Interviewer: The target is the DUF2808 domain-containing protein from Tolypothrix, possibly just one domain of it.

Target sequence: MITPSPTLSPTAGTRTAYFTQPPSLLKASTTYNRVSEPGAVYYFTINLPENAGEPLQKITIQQREGLEYIRFQLDKSIAFEGTESQEGQKLELKDISSDQKTQTVSIAFNPPVSPGKKITIGLQARQNPQFDGVYLFGVTAFPQGEKSHSQFLGFGRLHFYRRN

Starting minibinder: QPPDYSNFTEADRDRFLDLINKLAEEFSERERARYLEEMRQIARRNGAPPSPIQLPRPVDSDGRNESGTLYINGNGVSLQ

Predicted structure:
Amino acid sequence: MITPSPTLSPTAGTRTAYFTQPPSLLKASTTYNRVSEPGAVYYFTINLPENAGEPLQKITIQQREGLEYIRFQLDKSIAFEGTESQEGQKLELKDISSDQKTQTVSIAFNPPVSPGKKITIGLQARQNPQFDGVYLFGVTAFPQGEKSHSQFLGFGRLHFYRRN
Amino acid sequence: QPPDYSNFTEADRDRFLDLINKLAEEFSERERARYLEEMRQIARRNGAPPSPIQLPRPVDSDGRNESGTLYINGNGVSLQ
């Protein structure tokens, strides 16, 4: 019956949502680390602490380093609670898309992920890169909110080898 | 463990958070130094007490990373 107090007025400024305790990137891995291998899944595990202050709305994964750009099969890519070795509840996605100009995959959750969860995003690569070496993927988290400040979580580092 | 921004104006907090992202993502030493100096000026004018900030580092398949600690003190911000 009693409604909450009104929100801040425009003259008092509009608050920008931000994580009071940011998420962290715990692990980046691949199921296959040989060059040219088809069907590898690249896993990115993120912890959203209980005191994050905001639900997690979106993750972006941008390839920042590497001798060639990796293409993903977005329709075969997934997100779930837990880790790749102890997969829990599947997370529902609002959207998953890519921007080839920036080499960025965007993964939006519906509903947003509640604080206090460890989650994993699995990106299905069409094919591992042909050139061996290190490939860096920048991971950024976006809190829920019309106006929000994103948080860069660091780079996931994947190393691909020619053989042996 | 995260730094307390309650002493910052909203504008300075937003810029400082953006600079943390830029600093953590930047490979150029010149650009990192520029971001760090701006962060020092923001911290100085807001009177923030010293506190450590962990900067993210690359994470590999075994979960290891190398973190840096960003110190905020009365003279500004430094990285160790």

Designer: Every structure and every effect on binding here comes from computation, not from experiment.

Interviewer: I can only afford variants that improve binding. Does E10→D/A24→D/E25→D qualify?

Designer: It doesn't; predicted binding falls sharply. All three sit in the binder's first helix, where A24 and E25 rested on target F152 and E25 formed a salt bridge with target R64. Short, charged aspartates may suit that aromatic surface poorly, but the variant has no reliable pose to check.

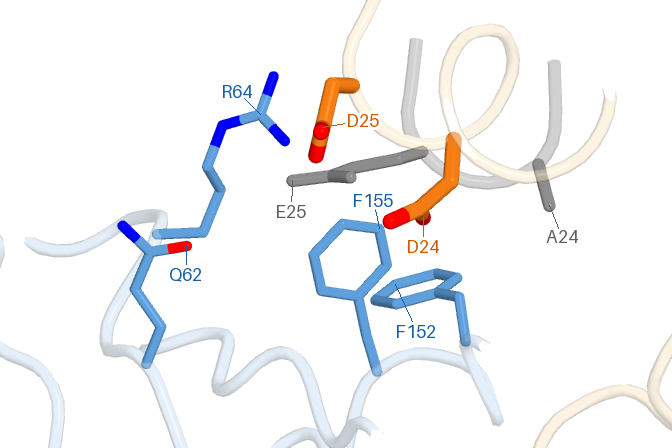
E25→D and A24→D overlaid on the earlier pose near target R64 and F152, with old side chains gray, new ones orange and target residues blue. Each close-up shows one of several predicted models, with close polar atoms joined by dashes; some don't hold up in repeat predictions, and the text doesn't count them.

Interviewer: How does predicted affinity change with E10→Y/R13→I/E25→M?

Designer: It falls. Y10 gains a hydrogen bond to target R15, but I13 loses the arginine's contact with target Y18. M25 still lies against target F152 but, being uncharged, cannot pair with R64. The losses seem to outweigh the gain.

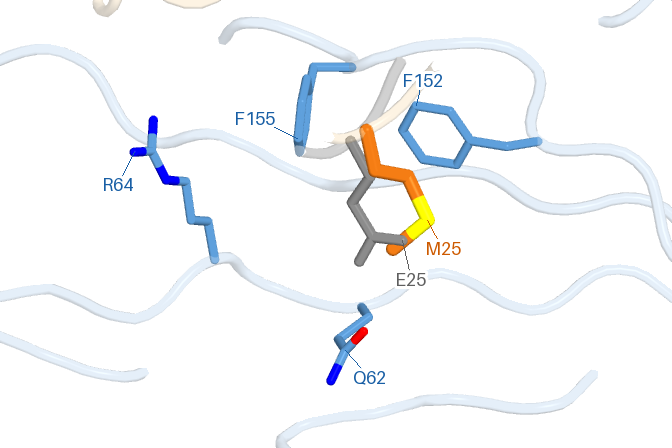
E25→M near target R64 and F152.

Interviewer: Does the binder bind better with P2→Y/R13→S/S61→E?

Designer: No, worse, by prediction. Position 2, in the N-terminal loop, only grazes the target either way. Small S13 gives up target Y18, and E61, in the loop after the first strand, keeps its backbone bond to target A28 but loses serine's bond to K27.

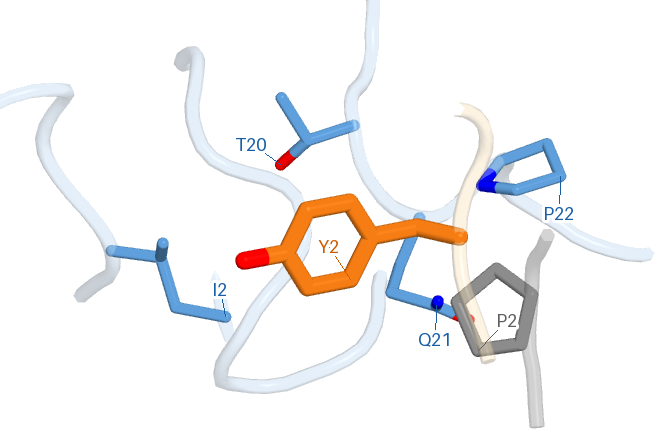
P2→Y near target T20 and Q21.

Interviewer: After P2→S/R13→M/A24→F, does binding go down?

Designer: Yes, it is predicted to. S2 meets target T20, M13 lies against target R15 and Y18, and F24 against F152, while binder D18 loses a hydrogen bond to target H149. The added hydrophobic bulk brings no net benefit, and the contacts don't clearly say why.

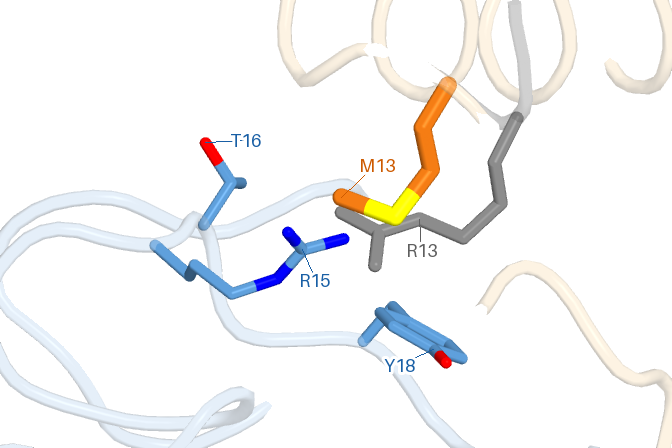
R13→M beside target R15 and Y18.

Interviewer: Does A24→Q/A33→E/P58→E earn a place in my budget?

Designer: It does; predicted binding goes up, and this becomes the best design so far. Q24 keeps alanine's contact with target F152 and adds a hydrogen bond to its backbone. In the first strand, E58 still covers target F155 but also reaches L136 and forms a salt bridge with R157. Binder R57 gains a backbone bond to F155, perhaps because removing the neighbouring proline eases strand pairing. E33, in the second helix, makes no lasting contact. All three carry forward, their separate shares unknown.

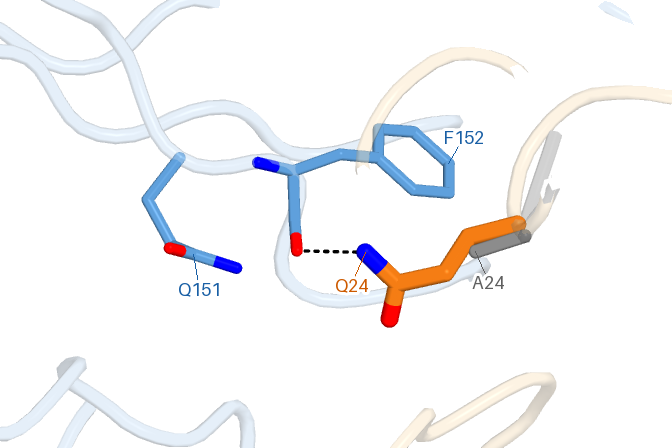
A24→Q beside target Q151 and F152.

Interviewer: Describe the change in predicted affinity from D14→T/N21→Y/P56→Y.

Designer: It drops steeply, and no dependable pose emerges. In the first helix, D14 held target H149 and N21 hydrogen-bonded to the backbone of target S150 and F152. P56, in the first strand, lay on target L153. Tyrosines may be too bulky for these places.

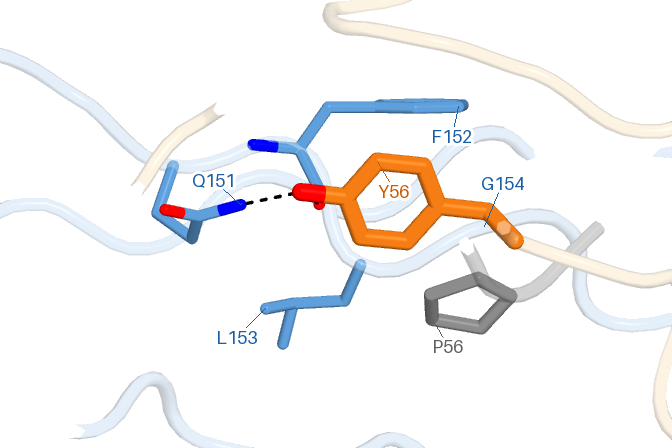
P56→Y near target F152, L153 and G154.

Interviewer: Is binding better with E10→A/R13→I/D60→E?

Designer: No, it is modelled as far worse. A10 loses glutamate's hydrogen bond to the backbone of target T16, and I13 only brushes Y18. In the strand, E60 gains a salt bridge with target R157 but gives up the backbone bond to A28. The new charge pair apparently cannot cover the losses.

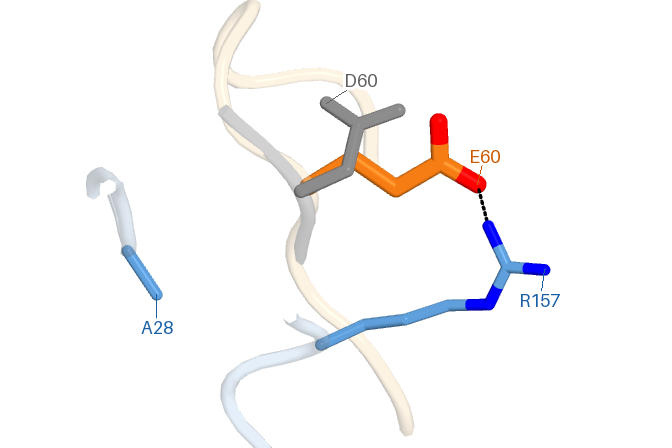
D60→E near target A28 and R157.

Interviewer: Does P2→H/E10→D/F27→Y lower binding?

Designer: No, the prediction stays about level. H2 remains peripheral, and D10 trades the bond to target T16 for a salt bridge with R15. Y27, in the loop after the first helix, keeps an aromatic ring on target F155 and also touches R64. These look like even exchanges, and none is kept.

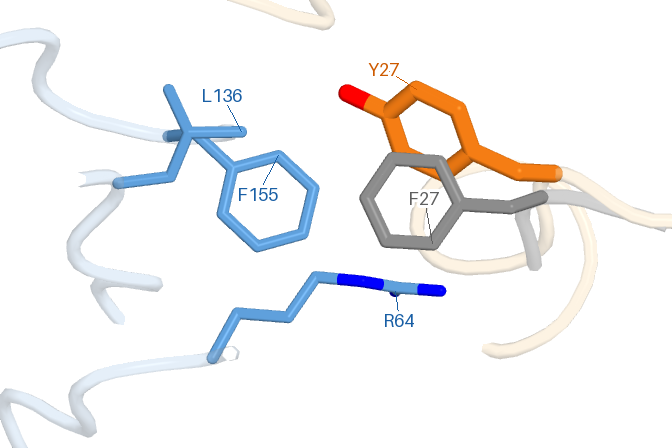
F27→Y among target R64, L136 and F155.

Interviewer: Would R57→Q/E58→D/S61→A be worth paying for?

Designer: No; predicted binding goes down a long way. Q57 loses the backbone bond to target F155. D58, one carbon shorter than glutamate, no longer reaches target L136 or R157, although binder D60 picks up that arginine. A61 keeps serine's contacts, so I suspect the two strand replacements.

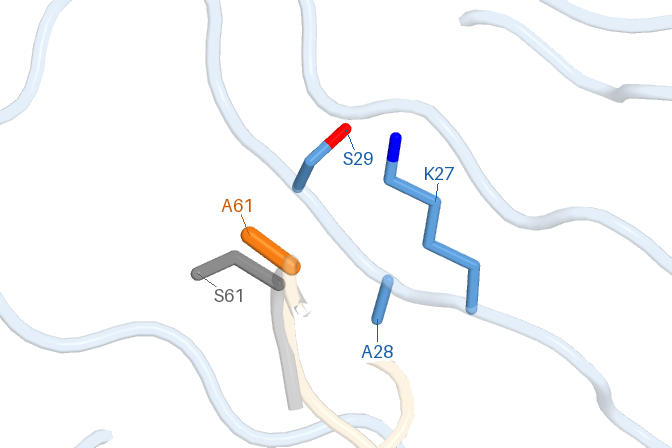
S61→A beside target K27, A28 and S29.

Interviewer: What happens to predicted affinity with Q1→H/R13→F/P56→S?

Designer: It falls greatly, and the binder's placement becomes uncertain. Q1 hardly met the target, whereas R13 lay on target Y18 and P56 on L153. Serine is small, so bulk alone cannot explain both setbacks involving position 56; proline's rigidity may matter.

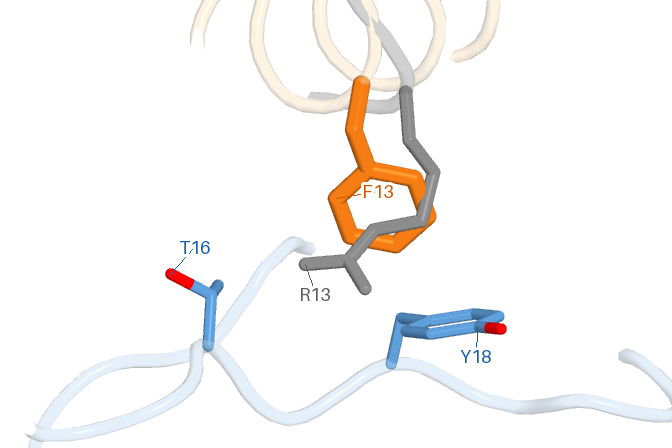
R13→F overlaid on the earlier pose near target T16 and Y18.

Interviewer: Does Y5→L/L17→V/P56→L make it bind better?

Designer: No, far worse in the prediction, again without a trustworthy pose. Y5, in the N-terminal loop, skimmed target Y18, and L17, in the first helix, packed against both Y18 and H149. Valine is shorter and less favourable in helices, but P56 also goes, so the cause is unresolved.

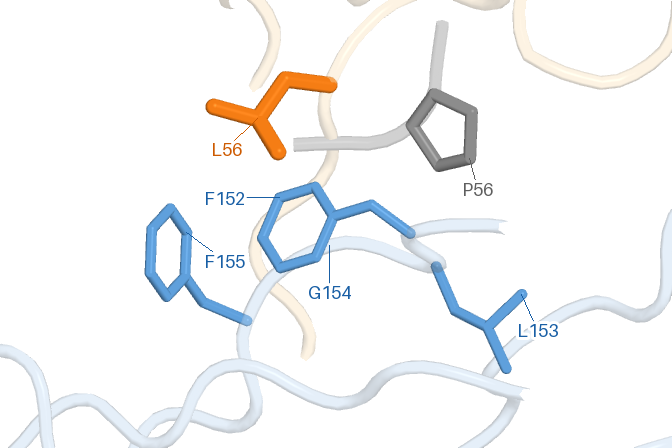
P56→L near target L153 and G154.

Interviewer: With Q24→E/E25→F/F27→M, does binding decline?

Designer: Yes, the computed decline is large. Q24 and E25 lay on target F152, and F27 on F155. None of their replacements keeps a stable contact, which suggests that this end of the helix and its loop come away from the target.

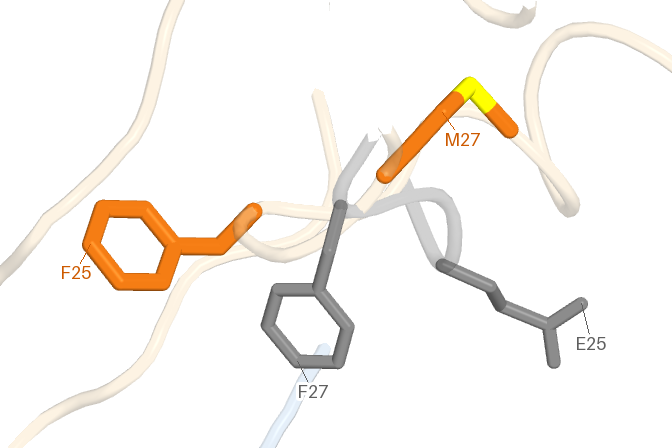
E25→F and F27→M, with the old binder overlaid on the new pose and no target residue near enough to draw.

Interviewer: On the same budget, does E26→S/Q54→R/N65→E qualify?

Designer: It qualifies; predicted binding rises, and all three enter the best design so far. R54, in the first strand, just brushes target S24. Binder S26, in a loop, and binder E65, in the second strand, stay clear of the target like their predecessors. The contacts don't explain the gain; an indirect effect on the fold is possible.

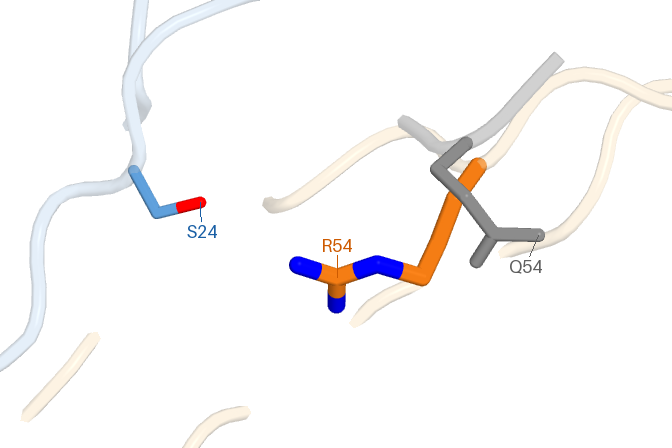
Q54→R near target S24.

Interviewer: How does predicted affinity respond to D14→G/F27→E/V59→Y?

Designer: It falls heavily. G14 loses hydrogen bonds to target T16 and H149. F27 was nestled among target R64, E65, L136 and F155; glutamate abandons that packing and puts a negative charge near target E65. In the strand, Y59 keeps valine's contacts and adds a hydrogen bond to the backbone of target L25, making it the least obvious culprit.

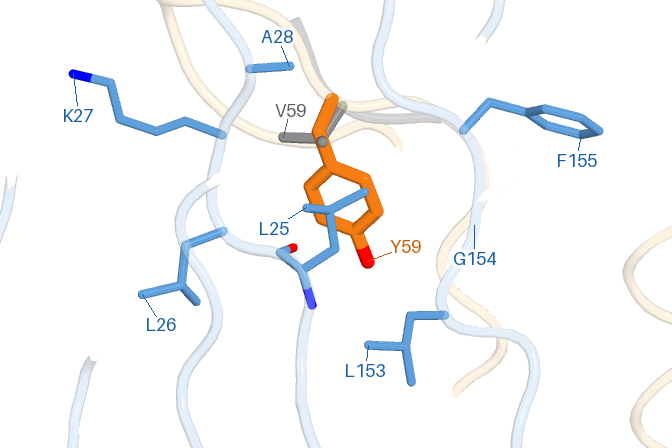
V59→Y beside target L25, L26, K27 and F155.

Interviewer: Is the target bound better with E10→D/R13→N/R54→Q?

Designer: No, much worse, as modelled. D10 loses glutamate's links to target R15 and T16, N13 scarcely reaches Y18, and Q54 leaves S24. Binder E25 also loses its salt bridge with target R64. D10 appeared earlier in a level variant, so its shortness alone is an unlikely explanation.

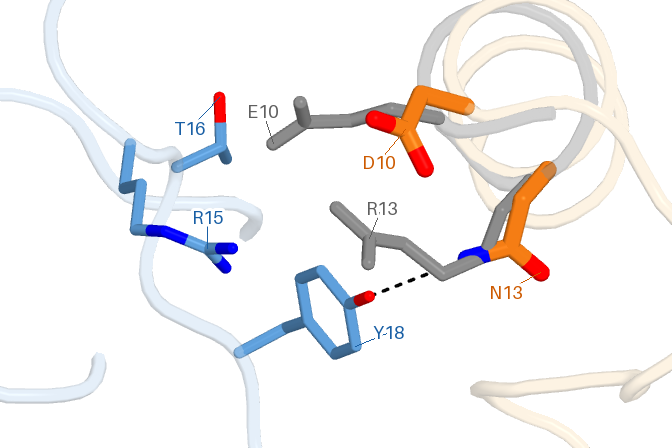
E10→D and R13→N near target R15, T16 and Y18.

Interviewer: Does binding go down after N21→H/E25→R/P56→V?

Designer: Yes, the predicted drop is large, with no convincing pose. Histidine may not reproduce N21's bonds to the target backbone, and R25 would face target R64 with a like charge. P56 is replaced too, so none can be singled out.

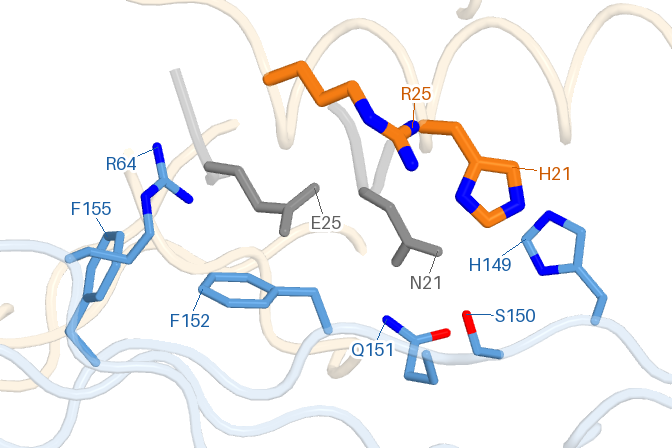
N21→H and E25→R overlaid on the earlier pose near target R64, S150 and F152.

Interviewer: Should I spend anything on Q24→N/F27→Y/R57→W?

Designer: No; predicted binding is far lower. N24 still touches target F152, and W57 keeps its backbone bond to F155 while adding packing there. Y27 retains F155 but loses target R64, E65 and L136. Since Y27 was tolerated in another combination, the contacts explain this only partly.

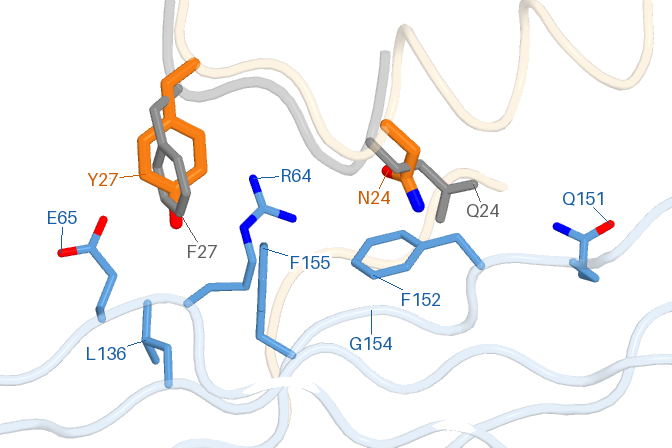
F27→Y and Q24→N near target R64, L136, F152 and F155.

Interviewer: Describe what D18→G/Q24→R/S61→E does to predicted affinity.

Designer: It falls a great deal, which the contacts don't explain. G18 and E61 keep their predecessors' interactions, and R24 even adds hydrogen bonds to the backbone of target F152 and L153. Glycine may loosen the first helix.

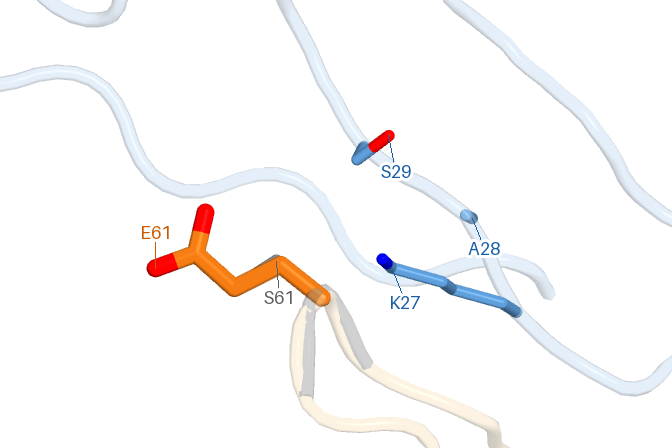
S61→E beside target K27, A28 and S29.

Interviewer: Which design comes out best overall?

Designer: The one carrying A24→Q/E26→S/A33→E/Q54→R/P58→E/N65→E. It is predicted to bind far better than the start, with a confidently modelled interface.

Its sequence: QPPDYSNFTEADRDRFLDLINKLQESFSERERERYLEEMRQIARRNGAPPSPIRLPREVDSDGREESGTLYINGNGVSLQ

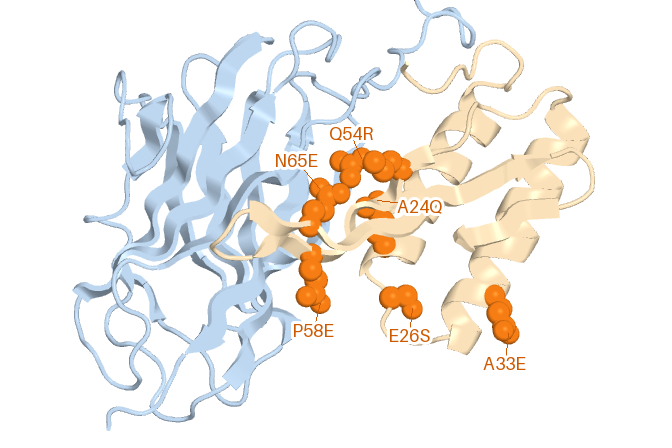
The final complex, with the target pale blue, the binder pale orange and side chains that differ from the start as orange spheres.

Interviewer: So what does this target want from a binder?

Designer: The predictions favor a helix and a strand working together. Along the binder's helix, acidic E10 and E25 pair with target R15 and R64, long R13 and hydrophobic L17 cover Y18, and D14 and D18 hydrogen-bond to H149. The small amide of N21 bonds to the backbone of target S150 and F152, while Q24 lies on F152. Just beyond, aromatic F27 packs against target L136 and F155.

Binder residues 57 to 61 supply backbone bonds to target F155, R157 and A28. There, the predictions favor a glutamate at 58, long enough to reach R157, and hydrophobic V59 against target L25 to K27.

They argue against replacing R13, N21, E25 or P56, putting negative charge at 27, shortening E58 or placing glycine in the helix. Every step combined replacements, so these are patterns rather than isolated effects, and extra contacts alone are no guarantee of better predicted binding.